Substitutions in a minibinder against Rhizobium adenosylmethionine decarboxylase

The starting design was a 75-residue minibinder that laid its second and third helices across the strands of its target, adenosylmethionine decarboxylase from Rhizobium. Every structure and every effect on binding here was a computational prediction, and none was measured.

The target sequence was: MDMWDAENTGNAEAIEAAVAQAVHDCRATMLESSYRKYSEDGGVTGFAILAESHICVNTWHEERMVAIDVFFCGSLDPYASITALRDVFRPSRIDISEHKRLLGTRITHPNIVEAL

The starting binder was: PSADDIRRARALAESAAKRMESIYKNVDDPGEAGRLFSEAFNELMAGIAEQGLETRVVMEFLVEALKQRGVIKQN

Predicted complex (target, then binder):
């Protein structure tokens, strides 16, 4: 999931809250998360550890770009996460890449950055 | 779960936590750090499946290990 012209790209607290809401909207169980802001003008990078999956987030604050890797196993619907994430980042353009499997399993591309 | 299953889950989680700690402390580019975290999680998930471990058990050990290493904390 990639976003352009995004807001809040340097706001680690807002990003953490949005990811927590996205996890709740997907009915997943969050165990913990960690977010780091790299500098005043830098982006935020972080992850959420879920009971059976994970989310990785990075932002580029000056470029106003976001990349989010959402991985769910089983029956959970990762698309339920989009509303909370869109509400905080308010992008002008969002690109969603996914790899569909019968079991809902998603495998990261070897060249990867798009894992949705 | 056998004592061997618990030991393997803890060992796998500790290996992943050490890798994530290195990324957290040493990588200063947020895009590269994000990519490396994603790879670390993908390899952990593959190891869980390969060893037939329970994902929740391994993830709970991972959280504990990351807290001890200072990667997960309250601000």
């Amino acid at each position: 999931m990639d976003m352009w012209d995004a807001e809040n790209t340097g706001n680690a607290e807002a990003i953490e809250a949005a990811v927590a809401q996205a996890v709740h909207d997907c009915r997943a169980t969050m165990l913990e998360s960690s977010y780091r802001k790299y500098s005043e003008d830098g982006g935020v990078t972080g992850f959420a550890i879920l009971a059976e999956s994970h989310i990785c987030v990075n932002t580029w604050h000056e470029e106003r770009m976001v990349a989010i890797d959402v991985f769910f196993c089983g029956s959970l619907d990762p698309y339920a996460s989009i509303t909370a994430l869109r509400d905080v980042f308010r992008p002008s353009r969002i690109d969603i890449s996914e790899h569909k499997r019968l079991l809902g399993t998603r495998i990261t591309h070897p060249n990867i950055v798009e894992a949705l | 779960p056998s004592a061997d299953d618990i030991r393997r889950a803890r060992a796998l989680a500790e290996s992943a936590a050490k890798r994530m700690e290195s990324i957290y402390k040493n990588v200063d580019d947020p895009g590269e750090a994000g990519r490396l975290f994603s790879e670390a999680f993908n390899e952990l998930m593959a190891g869980i499946a390969e060893q037939g471990l329970e994902t929740r058990v391994v993830m709970e050990f991972l959280v504990e290990a990351l807290k001890q290493r200072g990667v997960i904390k309250q601000n």

On the binder's second helix, F41 sat among the target's F47, I49, H54 and C56. From its third helix, M59, L62 and V63 gathered around target I49, while L66 covered target F47. Salt bridges joined binder D28 to target R36 and binder K67 to target E32. Each mutant was made from the current lead, meaning the best design so far, and compared with it.

The first mutant changed N to H at position 42, on the second helix, where the asparagine only grazed target H54. Bearing this substitution, the binder was predicted to bind about as strongly as before, so the current lead stayed. The histidine rested against target R101, while binder Y24 lost its packing with target R36. A new contact did not by itself make a better design.

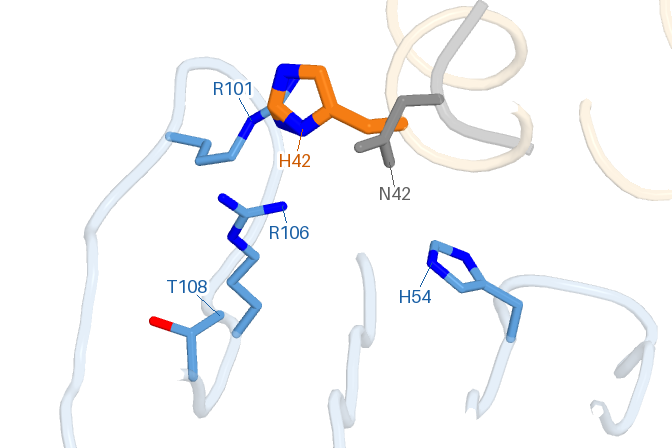
N to H at binder position 42, with the old side chain in gray, the new one in orange, and target H54, R101 and R106 in blue. Dashes in these pictures mark polar contacts in a single prediction; only those that persist from model to model count as bonds in the text.

Next came R to Y at position 56, on the third helix, where the arginine lay against target A51. With this substitution, the modelled complex seemed about as tightly bound, and the mutant was set aside. The tyrosine also lay against A51 and added a hydrogen bond between the two backbones, a kind of bond that needs no particular side chain.

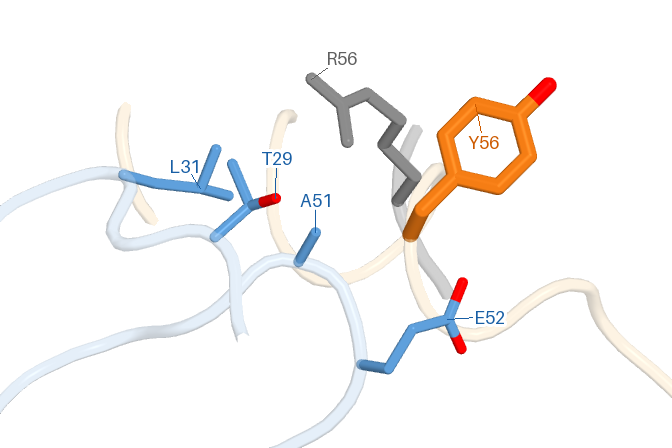
R to Y at binder position 56, beside target L31, A51 and E52.

The third mutant combined Y to H at position 24, S to N at position 38 and F to Y at position 41. Binder Y24 had contacted target R36, S38 had hydrogen-bonded to target D69, and F41 had occupied the patch around target F47 and I49. The predicted effect was that binding got far weaker, and all three were dropped. The binder could not be placed reliably, so there were no contacts to interpret and no single substitution to blame.

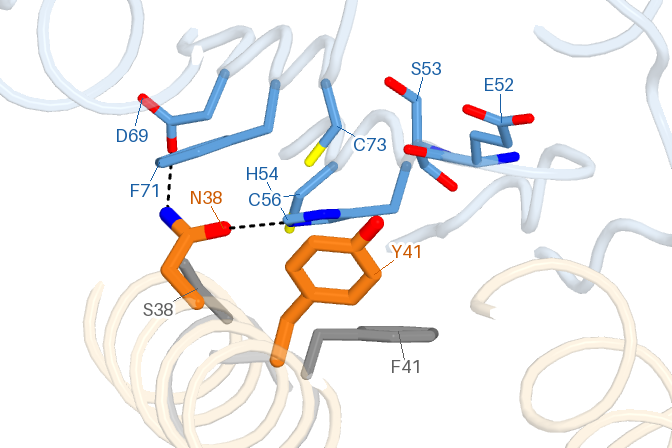
F to Y at binder position 41 and S to N at position 38, with target H54, C56, D69 and F71.

Another combination changed G to L at position 34, S to Y at position 38 and M to I at position 59. On the target, the glycine had skimmed T45 and N58, the serine had bonded to D69, and the methionine had met I49. Once the binder underwent these substitutions, its complex was expected to form far less readily, and they were discarded. Again no dependable arrangement emerged. Both this mutant and the previous one removed binder S38, but neither tested that loss alone.

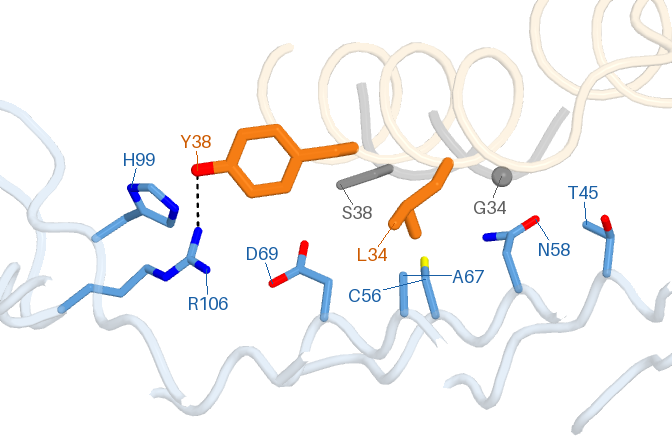
G to L at binder position 34 and S to Y at position 38, with target T45, N58 and D69.

Then came P to Y at position 30, T to Y at position 55 and R to K at position 56, replacing residues that leaned on target Y38, E52 and A51, respectively. With these applied, computed binding was reduced, and the current lead stood. Binder Y30 spread over target Y38, G42, G43, T59 and W60. Binder Y55 reached target A51, E52, S53 and C73 and bonded to the S53 backbone, while K56 hardly met target A51. The broader contacts did not explain the decline.

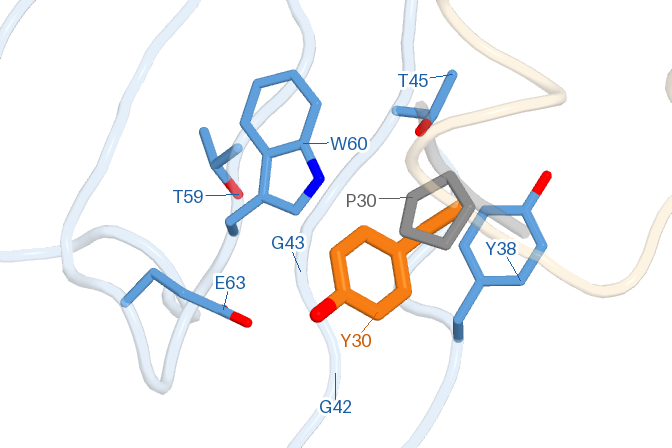
P to Y at binder position 30, among target Y38, G42, G43, T59 and W60.

The next substitution was K to R at position 67, on the third helix, where the lysine lay along target E32 and formed a salt bridge with it. Carrying arginine, the binder was predicted to bind with roughly unchanged strength, and the substitution was not kept. Arginine preserved the bridge without the packing, so either positive residue seemed to serve. The bridge from binder D28 to target R36 disappeared at little apparent cost.

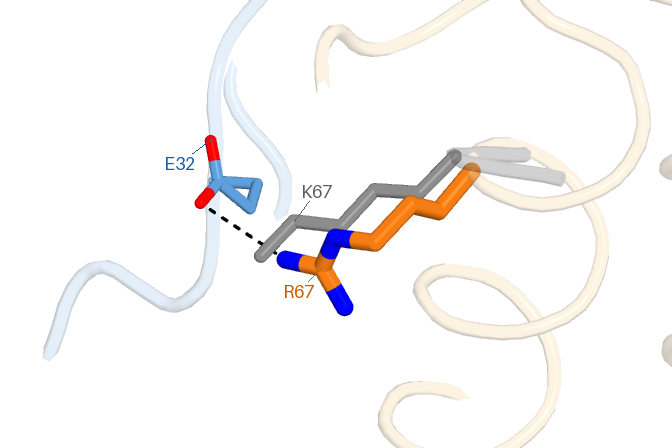
K to R at binder position 67, opposite target E32.

Back on the second helix, a mutant changed M to D at position 45, where the methionine rested on target F71. With aspartate there, the modelled complex seemed far more tightly bound, and this became the current lead. Binder D45 still touched F71 and now hydrogen-bonded to target S53 and H54. A short carboxylate can accept bonds from serine and histidine, so it probably satisfied polar groups that methionine had left unanswered. Binder T55 also settled against target S53 and C73, and binder N42 bonded to target R106, although some contact with target R36 and F47 was lost.

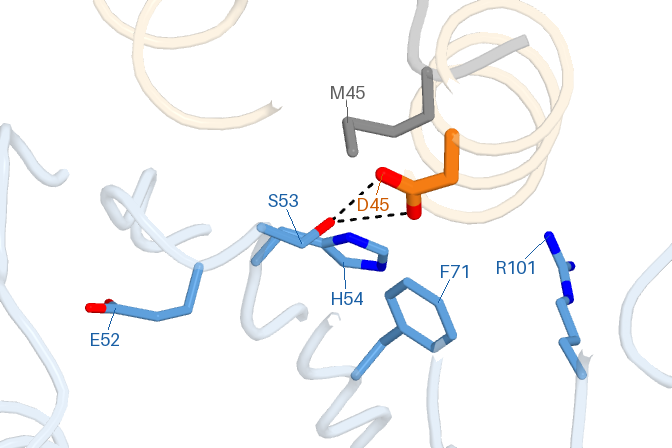
M to D at binder position 45, with target S53, H54 and F71.

The following mutant changed D to I at position 45, replacing that partner of target S53, H54 and F71. The computed effect was that binding got far weaker, so aspartate stayed. Isoleucine kept only the F71 contact, and the new contacts of binder N42 and T55 vanished. As with methionine, a nonpolar side chain apparently could not stand in for the hydrogen bonds.

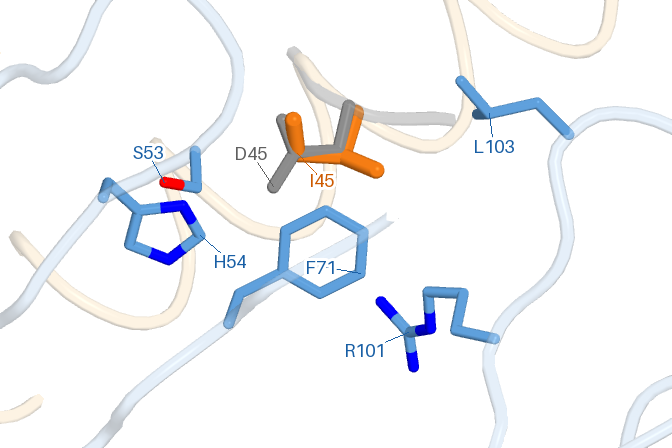
D to I at binder position 45, with target S53, H54 and F71.

The same aspartate, bonded to target S53 and H54, was then exchanged by D to H at position 45. After this substitution, the complex was predicted to form far less readily, and the mutant was rejected. Histidine touched target S53 and F71 and bonded to H54, but made no bond to S53, and binder N42 and T55 again lost their added contacts. Polarity alone seemed insufficient; the site probably favored aspartate's small size, its charge, or its ability to bond to both partners.

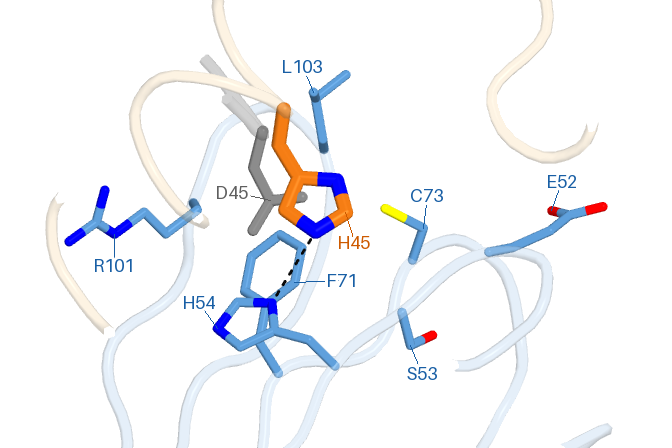
D to H at binder position 45, near target S53, H54, F71 and C73.

Next was F to W at position 41, where the phenylalanine nestled among target F47, I49, H54 and C56. With this applied, predicted binding was greatly reduced, and phenylalanine remained. Tryptophan touched the same residues, but binder D45 and T55 lost their hold on target S53, and binder P30 lost its backbone bond to target T45. The larger ring may have wedged the surfaces out of alignment.

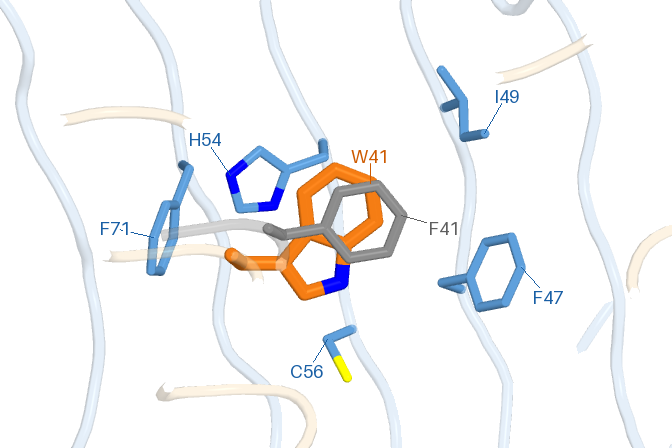
F to W at binder position 41, among target F47, I49, H54 and C56.

One mutant joined F to Y at position 41, R to A at position 56 and M to L at position 59. Besides F41's patch, this involved R56's contact with target A51 and M59's with target I49, L50 and S53. Bearing these substitutions, the binder was predicted to bind far less strongly, and none was retained. It had no trustworthy placement on the target. Both mutants containing Y41 had now fared badly, which cast suspicion on the added hydroxyl without isolating it.

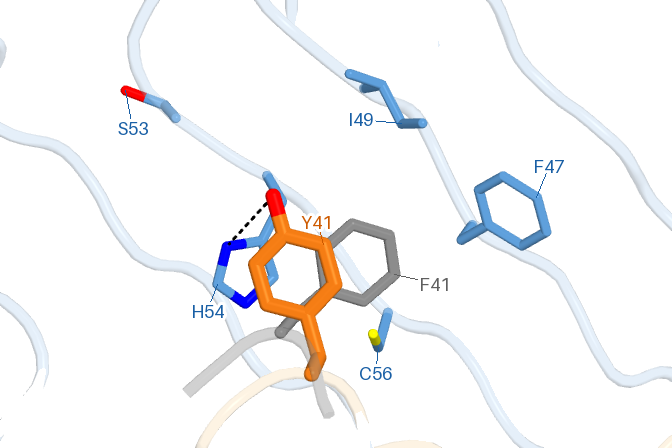
F to Y at binder position 41, among target F47, I49, H54 and C56.

A single substitution, M to Y at position 59, replaced the methionine lying across target I49, L50 and S53. With tyrosine, the modelled complex seemed more loosely bound, so methionine was kept. Binder Y59 touched target I49 and S53 and bonded to H54, while binder D45 lost its bonds to both S53 and H54. The tyrosine likely gained its hydrogen bond at the expense of more valuable ones.

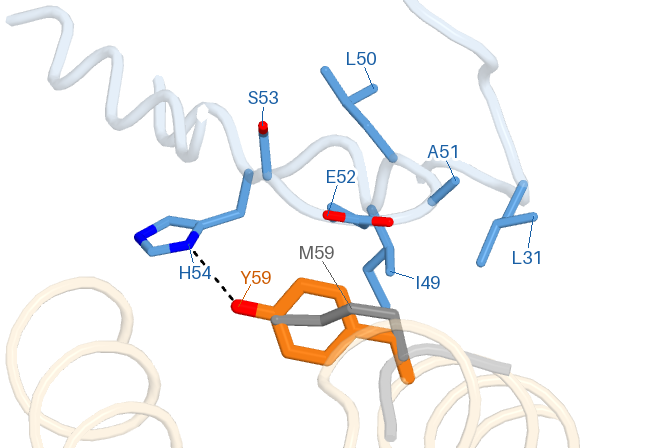
M to Y at binder position 59, with target I49, L50, S53 and H54.

K to R at position 67 then recurred, now alongside D45, with the lysine still paired with target E32. The expected effect was that binding got neither appreciably stronger nor weaker, and lysine stayed. Arginine again held the salt bridge, suggesting that charge mattered more here than shape.

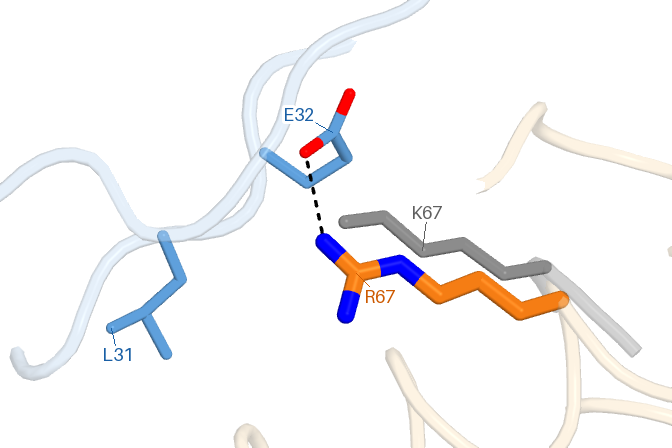
K to R at binder position 67, beside target L31 and E32.

The next mutant changed G to F at position 34, on the second helix, where glycine made only glancing contact with target T45 and N58. Once the binder underwent this substitution, its complex was predicted to form more readily, and it became the current lead. The ring reached target C56, V57, N58, A67, H109 and V113, probably filling space that glycine had left empty, though binder N42 lost its bond to target R106. Leucine had appeared here only with other substitutions, so its poor showing had not ruled out a large side chain.

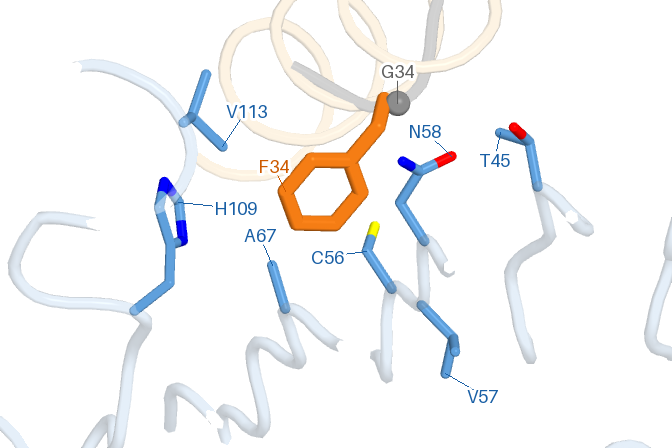
G to F at binder position 34, with target C56, V57, N58, A67, H109 and V113.

One helical turn along came F to Y at position 37, where the ring lay against target F47. With this applied, computed binding was reduced, and the substitution was dropped. Tyrosine kept F47 and added target T45, but binder D45 lost its bond to target S53, and binder T55 left target S53 and C73. Accommodating the hydroxyl may have shifted the binder enough to disturb those distant contacts.

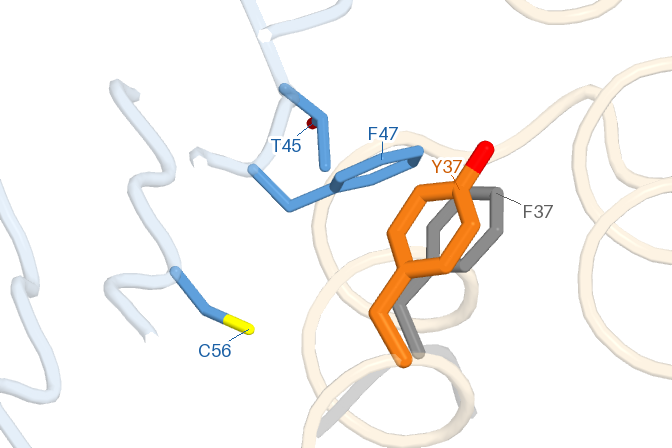
F to Y at binder position 37, with target T45, F47 and C56.

Then F to L at position 41 replaced the ring that touched target F47, I49, H54 and C56. Bearing leucine, the binder was predicted to bind about as strongly, and the current lead kept phenylalanine. Leucine reached only I49 and H54, but binder M20 met target F47, binder S38 met target C56, and binder N42 bonded to target H54. Neighbors apparently could compensate for a smaller hydrophobic residue more easily than they could make room for tryptophan.

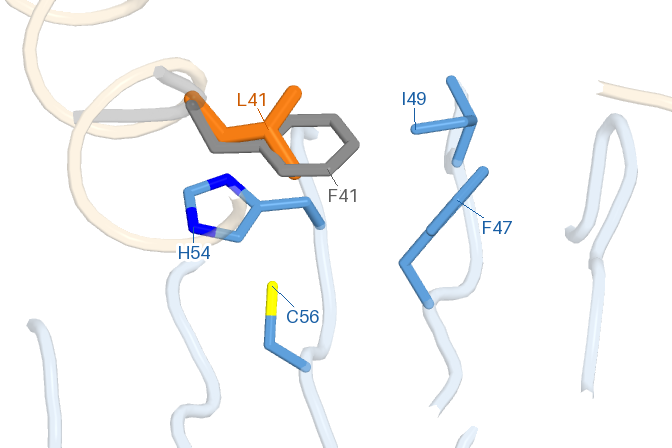
F to L at binder position 41, among target F47, I49, H54 and C56.

Another mutant combined S to D at position 15, P to G at position 30 and I to L at position 72. S15, on the first helix, had no lasting target contact; P30 touched target Y38 and made a backbone bond to target T45; and I72, in a loop, lay against target E32 and F47. With these substitutions, the modelled complex seemed more tightly bound, and it became the current lead. D15 still had no regular partner, G30 kept the backbone bond but lost target Y38, and L72 kept isoleucine's partners. These contacts did not account for the gain, and no one substitution could take the credit.

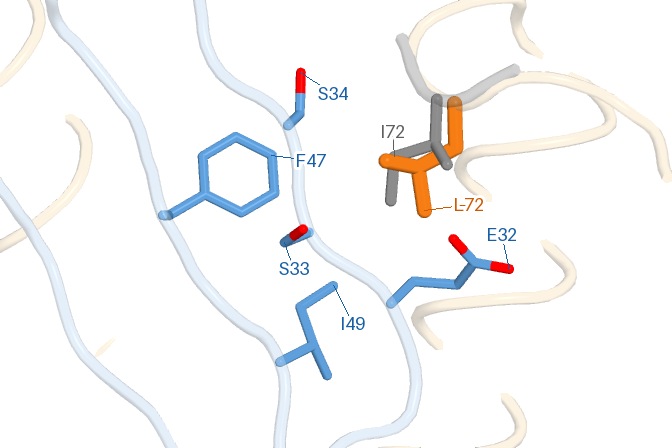
I to L at binder position 72, near target E32, S34 and F47.

That design was the best overall, with predicted binding far stronger than at the start. It carried D15, G30, F34, D45 and L72, and its sequence was: PSADDIRRARALAEDAAKRMESIYKNVDDGGEAFRLFSEAFNELDAGIAEQGLETRVVMEFLVEALKQRGVLKQN

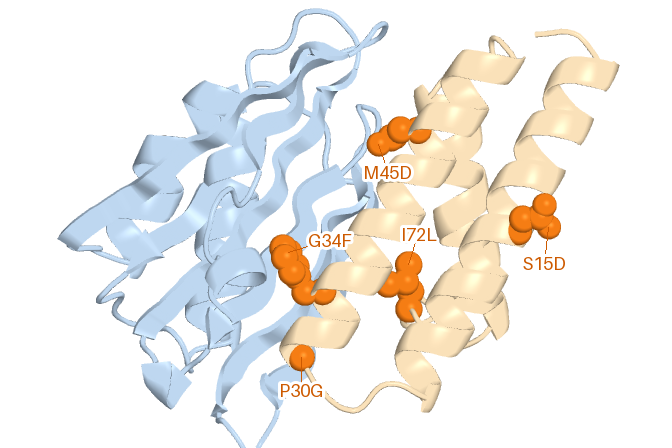
The whole final complex, with the target in pale blue, the binder in pale orange, and side chains that differ from the start as orange spheres.

So what did this target want from a binder? The predictions most clearly favored aspartate at binder position 45, bonded to target S53 and H54, and phenylalanine at position 34, against the strand from target C56 to N58. They favored a hydrophobic cover over target F47 and I49, with phenylalanine or leucine at binder position 41, phenylalanine at 37 and methionine at 59, supported by L62, V63 and L66, which were never varied. Either lysine or arginine at binder position 67 suited target E32. Keeping binder S38 opposite target D69 looked prudent, though it was never tested alone, and D15, G30 and L72 were favored only as a set.

The predictions disfavored methionine, isoleucine or histidine at binder position 45, tryptophan at 41, and tyrosine at 37, 59 and possibly 41. Every single substitution that broke the bond between binder D45 and target S53 weakened predicted binding, whatever new contacts it brought.